Engineer: The target is a four helix bundle protein from Candidatus Lokiarchaeota archaeon: MAWGGSLNKNGTKYYRIIRSVEKTIRCLEDLKPIFEEEEQKTLEKTIQIIVDYIDSLTESAARKEDKE

The starting binder is a nanobody, numbered sequentially rather than by an antibody scheme: QVQLVESGGGSVQAGGSLRLSCAASGSISSFGRVGWFRQAPGKEREGVAALNVGSGSTYYANSVKGRFTVSLDNAKNTVYLQMNSLKPEDTALYYCAAARLKNLPPLIPELYAYWGQGTQVTVSA

Modelled complex:
């Protein structure tokens, strides 16, 4: 695939970091059931902020790799 | 929590068609990507088809292009895989998967954190 199949050493490290971020987001979601409904909503908002930010950062990196 | 449940698997003769469904318990609009993966006996899990939830862009493995179509029904919280012109080599356990992030390679199973339990597809010669 365009992203994963062309990565150099820096791209391989980038892929591993992003994989770790996705797993961390899943872990945060797994915490939701131990909280009351109001805190669950707050946690989802926080998760969405993280997702949006990481997507904005990876948008730039994806463009650089596509230009290669 | 978000659960993904596949259905629609079964046995079919070569040349036939099947439609797989993946129902999500949470809002599918919260994901960046959804996709289908498969694993045949003795083989590694491989990407089949994926869809970027926001843009609607689709991605396919070369072995299924022109035969398989992935689609999303947001109102039903359901992802579909239409499989036409099935071949014996399509025999596998098919998984639905999702990821929150959207700007990553679409057919890499390690980048998906949400998985269904799988539905079996068997294509006889």
């Amino acid at each position: 695939m365009a992203w994963g199949g062309s990565l150099n050493k820096n791209g391989t490290k980038y892929y591993r970091i992003i994989r770790s971020v996705e797993k961390t987001i899943r872990c945060l979601e797994d915490l939701k059931p131990i909280f009351e409904e109001e805190e669950q909503k707050t946690l989802e908002k926080t998760i969405q902020i993280i997702v949006d930010y990481i997507d904005s950062l990876t948008e730039s990196a994806a463009r650089k790799e596509d230009k290669e | 929590q978000v659960q993904l449940v596949e259905s629609g698997g079964g046995s079919v003769q070569a040349g036939g068609s099947l439609r797989l469904s993946c129902a999500a318990s949470g809002s599918i609009s919260s994901f960046g990507r959804v996709g289908w993966f498969r694993q045949a006996p003795g083989k590694e899990r491989e990407g089949v088809a994926a869809l970027n939830v926001g843009s609607g862009s689709t991605y396919y493995a070369n072995s299924v292009k022109g035969r398989f179509t992935v689609s999303l029904d947001n109102a039903k919280n359901t992802v579909y895989l239409q499989m036409n012109s099935l071949k014996p080599e399509d025999t596998a356990l098919y998984y639905c998967a999702a990821a929150r992030l959207k700007n990553l390679p679409p057919l890499i199973p390690e980048l998906y954190a949400y998985w269904g339990q799988g539905t079996q597809v068997t294509v006889s010669a």

Where do they meet?

Analyst: All structures and binding effects here are computed, not measured. The binder's CDR3 loop lies across the target's helices. Its Leu101 sits in a hydrophobic patch of target Val21, Ile25, Val51 and Ile54. Binder Arg100 forms salt bridges with target Glu29 and Glu44, while binder Asn103 hydrogen-bonds to target Asp55, Thr58 and Glu59.

Engineer: With that as the baseline, what does p.Leu111Arg do?

Analyst: The mutant is predicted to bind worse. Like leucine, arginine lies against target Tyr15 and Arg19, but it puts a positive charge beside Arg19, probably causing repulsion. Binder Ile108 also loses contact with target Tyr15.

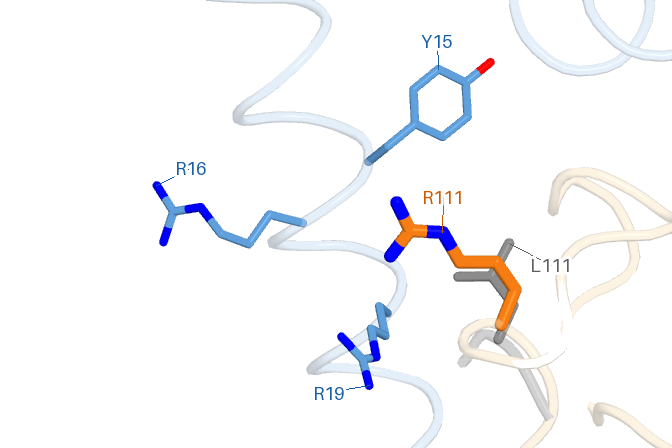
The p.Leu111Arg mutation, with the old side chain gray, the new one orange, and target Tyr15, Arg16 and Arg19 blue. Here and below, any dashes link polar atoms that lie close in one sampled model; the text follows the consensus of the predictions, so the two can differ.

Engineer: What about p.Leu101Tyr, p.Pro106Asn, p.Leu111Ala and p.Tyr114Phe together?

Analyst: They come out behind in the prediction. Tyr101 lacks leucine's contacts with target Val21, Glu22 and Ile25. Ala111 only grazes target Tyr15, Phe114 has no hydroxyl to bond with target Glu29, and position 106 stays out of contact. Any of the losses could contribute.

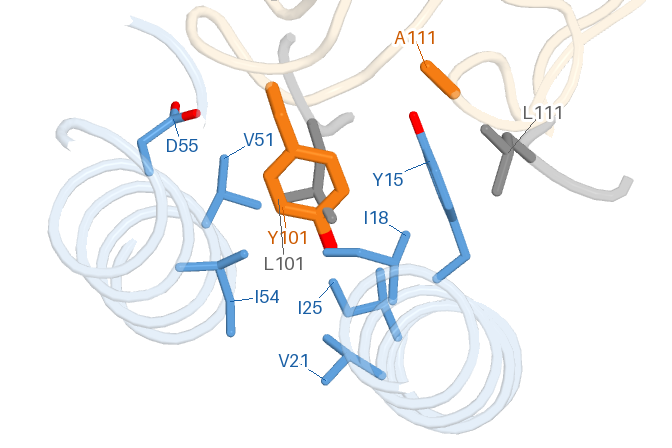
The p.Leu101Tyr and p.Leu111Ala mutations, with target residues including Tyr15, Ile18, Val51 and Ile54.

Engineer: And p.Ser30Ala, p.Arg100Asp, p.Leu101Phe and p.Leu104Val?

Analyst: The modelled interaction gets much weaker, and no reliable binding arrangement emerges. Aspartate puts a negative charge where arginine pairs with two target glutamates, a plausible cause that this combination cannot isolate.

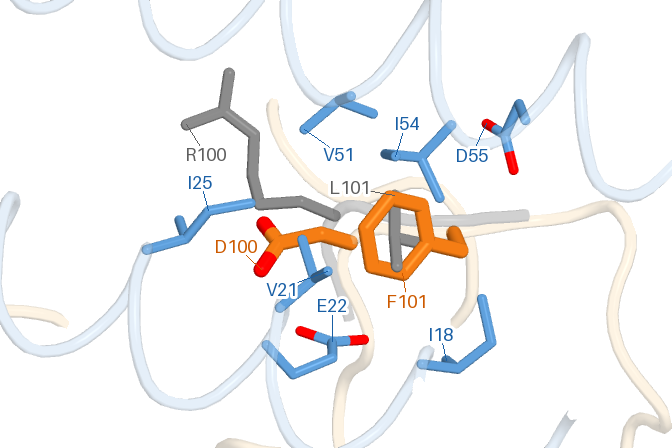
The p.Leu101Phe and p.Arg100Asp mutations, with target residues including Val21, Glu22 and Ile25.

Engineer: How does p.Leu101Phe fare alone?

Analyst: It is predicted to destabilize the complex. The binder's placement becomes uncertain, so there are no new contacts to read. A rigid ring may fit the target's hydrophobic patch less well than branched leucine.

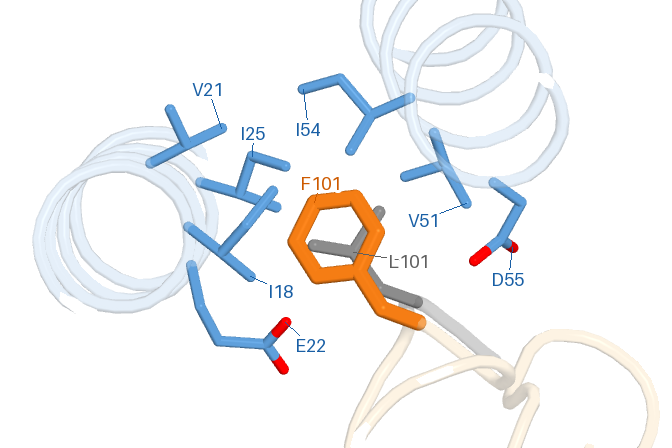
The p.Leu101Phe mutation near target Val21, Ile25, Val51 and Ile54.

Engineer: What happens with p.Arg100Gly, p.Leu101Phe, p.Leu107Asp and p.Leu111Phe?

Analyst: This mutant is predicted to bind far worse, again without a dependable structure. It includes the unfavorable Phe101, and Gly100 cannot make salt bridges, but each mutation's share is unknown.

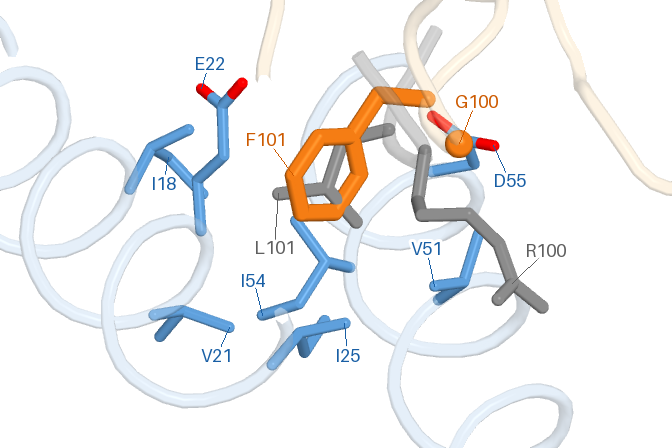
The p.Leu101Phe and p.Arg100Gly mutations near target Glu22, Ile25 and Val51.

Engineer: And p.Gly54Lys, p.Lys102Ser, p.Pro105Tyr and p.Leu107Phe?

Analyst: The set comes out ahead in the prediction and becomes the baseline. Ser102 keeps the backbone hydrogen bond to target Asp55 and adds one through its hydroxyl. Tyr105 trades proline's contact with target Trp3 for packing against target Leu7 and Tyr14. Binder Lys54 and Phe107 make no lasting contact. This comparison cannot credit any one mutation.

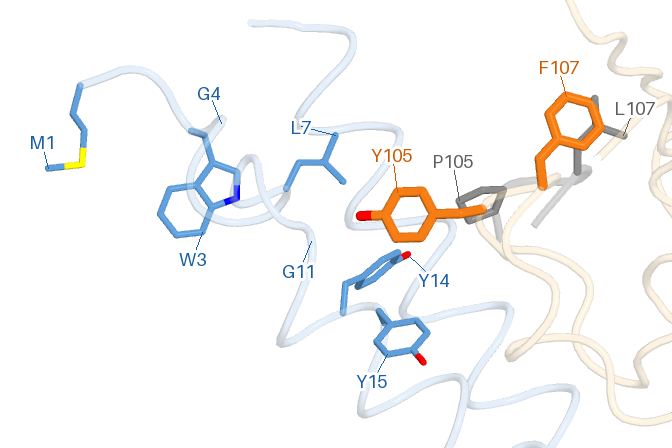
The p.Pro105Tyr and p.Leu107Phe mutations, with target residues including Trp3, Leu7 and Tyr14.

Engineer: What does the reversal p.Ser102Lys do?

Analyst: The modelled interaction gets weaker. Lysine keeps the backbone bond and rests against target Asp55, but forms no salt bridge to replace the hydroxyl's bond. This isolates a benefit from serine, probably because its short side chain meets the carboxylate well.

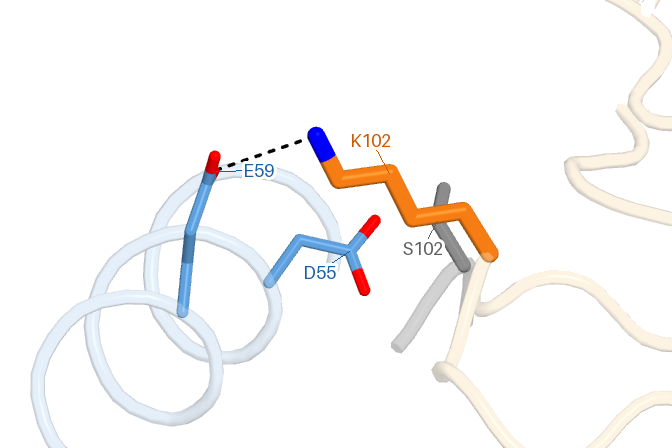
The p.Ser102Lys mutation with target Asp55 and Glu59.

Engineer: And next door, p.Asn103Asp?

Analyst: It is predicted to destabilize the complex greatly. Asparagine's hydrogen bonds to target Asp55 and Thr58 vanish, leaving faint contact with target Ile18 and Thr58. Aspartate is similar in size, so the likely problems are the missing amide donor and a negative charge near an acidic surface.

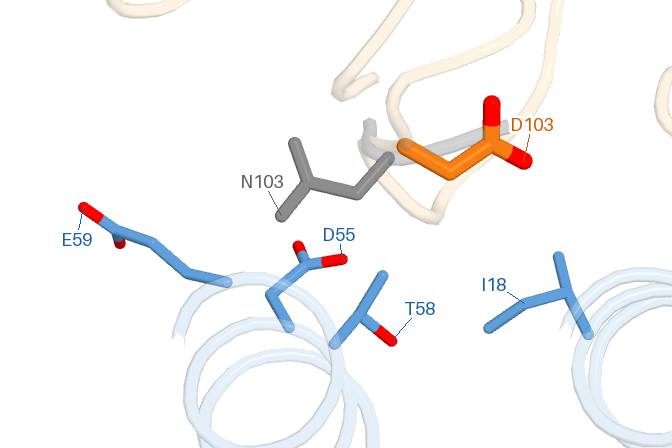
The p.Asn103Asp mutation with target Ile18, Asp55, Thr58 and Glu59.

Engineer: How about p.Arg100His, p.Leu101Ile, p.Ser102Tyr and p.Tyr105Gly?

Analyst: That mutant falls far behind in the prediction and cannot be placed reliably. Four contacting side chains change in charge, shape or size at once, so the cause is unresolved.

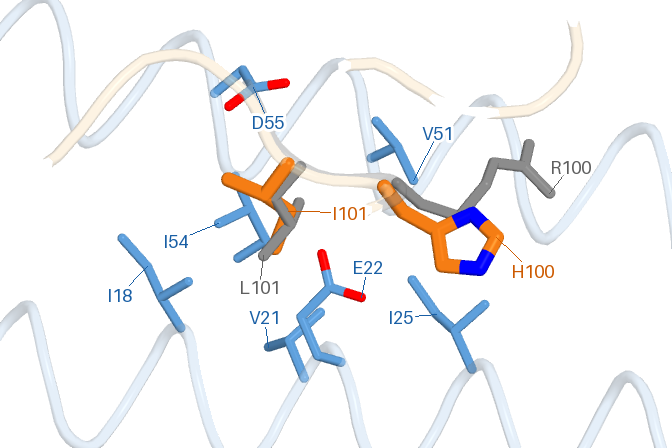
The p.Leu101Ile and p.Arg100His mutations near target Val21, Glu22 and Ile25.

Engineer: What does p.Arg100Lys do?

Analyst: It is predicted to bind better and becomes the baseline. Lysine keeps the backbone bond to target Glu22, the packing against Ile25 and the salt bridge to Glu29, while giving up target Glu44 and Gln48. Elsewhere, binder Tyr59 gains a hydrogen bond to target Asp66 and binder Tyr105 meets target Tyr15, though binder Tyr114 loses its bond to Glu29. The benefit may come from how the whole binder settles.

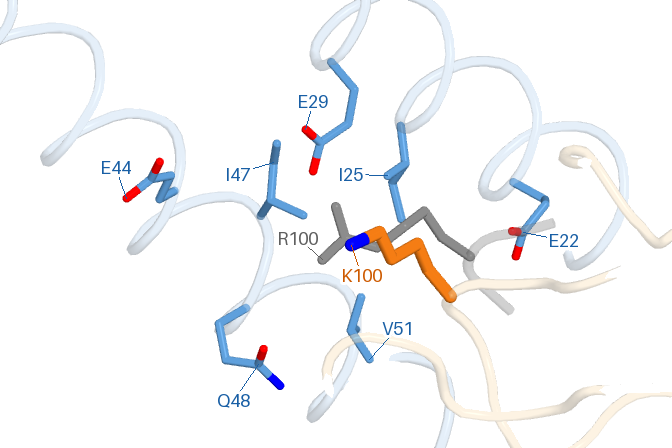
The p.Arg100Lys mutation, with target residues including Glu22, Ile25, Glu29 and Glu44.

Engineer: And p.Leu101Lys?

Analyst: The modelled interaction becomes much weaker, with no trustworthy placement. In the baseline, leucine nestles among target Ile18, Val21, Val51 and Ile54, and burying a charge there is probably costly.

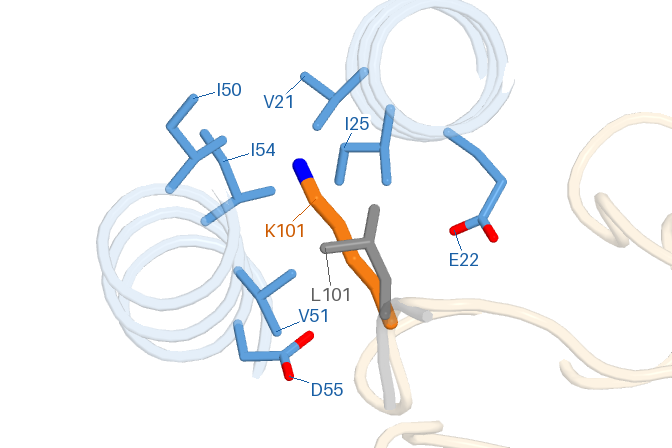
The p.Leu101Lys mutant laid onto the baseline's pose, near target Val21, Ile25, Val51 and Ile54.

Engineer: What about p.Asn103His?

Analyst: It is predicted to bind much worse. Histidine leans on target Ile18, losing asparagine's hydrogen bonds to target Asp55 and Thr58 and its packing against Ala62. Binder Tyr59 also leaves target Asp66. The ring probably cannot reproduce the amide's geometry.

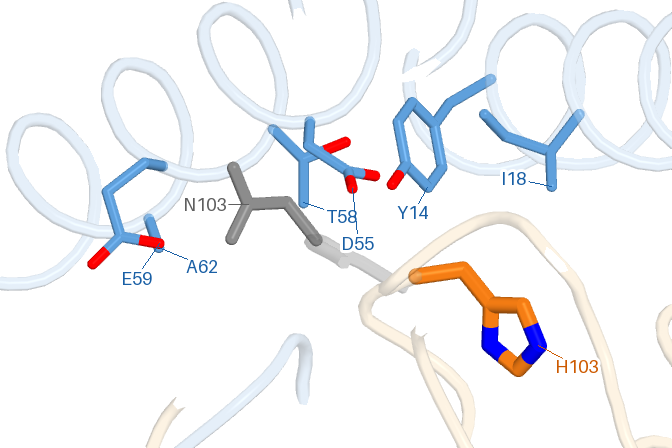
The p.Asn103His mutation near target Ile18, Asp55, Thr58 and Ala62.

Engineer: And p.Asn103Pro, p.Tyr105Asp, p.Pro106Ala and p.Ala113Leu?

Analyst: Together they are predicted to destabilize the complex severely. The binder shifts, Pro103 loses asparagine's hydrogen bonds, and Asp105 only brushes target Tyr15, where tyrosine packs against both it and target Glu65. Ala106 stays out of contact. Leu113 adds contact with target Lys23, apparently too little to compensate.

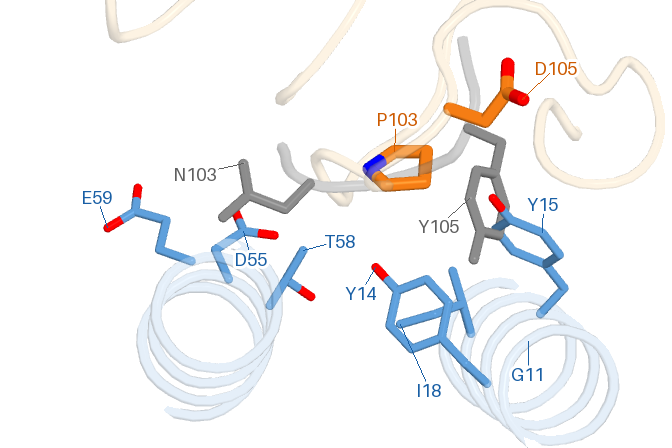
The p.Tyr105Asp and p.Asn103Pro mutations near target Tyr14, Tyr15, Asp55 and Thr58.

Engineer: How do p.Tyr59His, p.Ala98Met, p.Asn103Gly and p.Tyr114Arg fare?

Analyst: They come out far behind in the prediction. The binder moves, His59 loses target Asp66, Met98 finds no stable contact, and Gly103 keeps only a backbone bond to target Asp55. Arg114 gains salt bridges with target Glu29 and Asp30 but sits near the target's positive Arg26. New salt bridges do not guarantee a net gain.

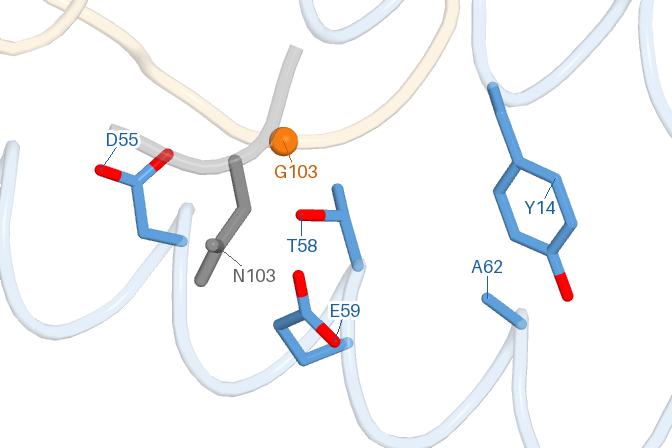
The p.Asn103Gly mutation near target Asp55, Thr58 and Ala62.

Engineer: What does p.Ala98His do alone?

Analyst: The modelled interaction weakens sharply. Both side chains merely skim target Glu22. Binder Ala99 loses its packing there, while binder Lys54 gains salt bridges to target Asp52 and Asp55. These contacts do not explain so large a drop.

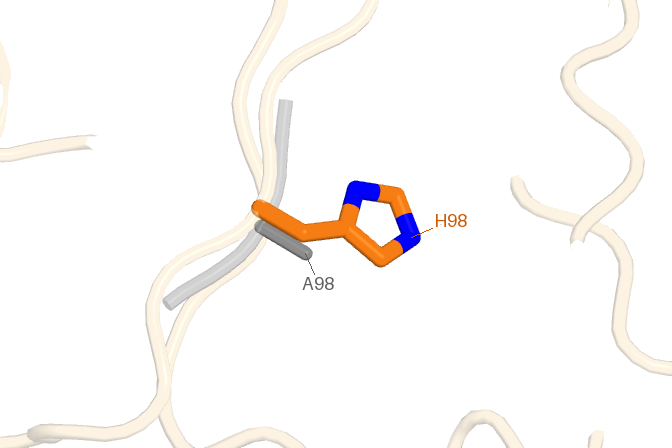
The p.Ala98His mutation, with no target residue close enough to be drawn.

Engineer: And p.Leu101Phe, p.Pro106Arg, p.Ile108Tyr and p.Ala113Leu?

Analyst: This mutant is predicted to bind far worse. Phe101 occupies the hydrophobic patch but loses the backbone bond to target Glu22, and binder Asn103 loses its backbone bond to target Thr58. Arg106, Tyr108 and Leu113 newly reach target Glu65, Leu7 and Lys23, respectively. Phe101 is a suspect given its result alone, though the others may contribute.

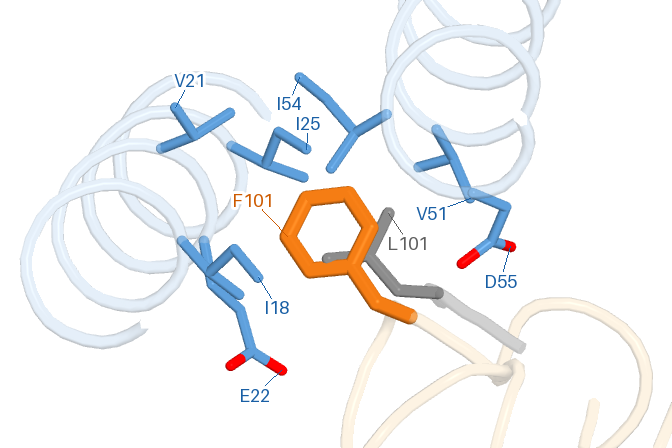
The p.Leu101Phe mutation near target Ile18, Val21, Glu22, Val51 and Ile54.

Engineer: What about p.Ala99Arg?

Analyst: It is predicted to stabilize the complex and becomes the baseline. Like alanine, arginine rests against target Glu22, with no salt bridge. Binder Lys54 gains one with target Asp55, and binder Leu101 adds packing against Glu22. Binder Asn103 gains a side-chain bond to target Thr58 but loses packing there and two backbone bonds. Extra positive charge may suit this acidic region, though the contacts leave the reason open.

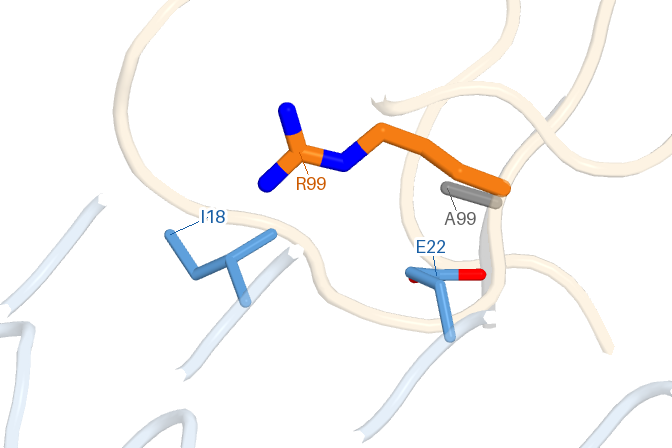
The p.Ala99Arg mutation with target Ile18 and Glu22.

Engineer: Which design is best overall?

Analyst: The one carrying p.Gly54Lys, p.Ala99Arg, p.Arg100Lys, p.Lys102Ser, p.Pro105Tyr and p.Leu107Phe, which is predicted to bind far better than the start: QVQLVESGGGSVQAGGSLRLSCAASGSISSFGRVGWFRQAPGKEREGVAALNVKSGSTYYANSVKGRFTVSLDNAKNTVYLQMNSLKPEDTALYYCAARKLSNLYPFIPELYAYWGQGTQVTVSA

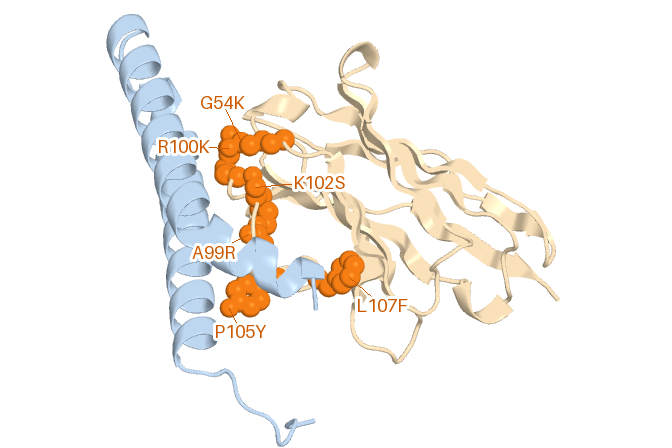
The whole final complex, with the target pale blue, the binder pale orange and side chains that differ from the start as orange spheres.

Engineer: So what does this target want from a binder?

Analyst: The predictions favor an interface centered on binder positions 99 to 105. Leucine suits 101, with its side chain among target Ile18, Val21, Val51 and Ile54 and its backbone bonded to target Glu22. Before it, Arg99 and Lys100 offer positive side chains to target Glu22 and Glu29. After it, Ser102 and Asn103 supply compact hydrogen-bond donors for target Asp55 and Thr58.

Around that core, binder Leu104, Tyr105, Ile108 and Leu111 provide hydrophobic packing over target Tyr14, Tyr15 and Ile18. At the edges, binder Lys54 pairs with target Asp52 and Asp55, while binder Tyr59 and Tyr114 hydrogen-bond to target Asp66 and Glu29. Most of these outer contributions are not isolated by a single mutation.

The predictions argue against a ring or a lysine at 101, replacing Asn103, histidine at 98, and a positive charge at 111 beside target Arg19. They favor keeping the central packing and hydrogen bonds over trading them for extra contacts at the rim.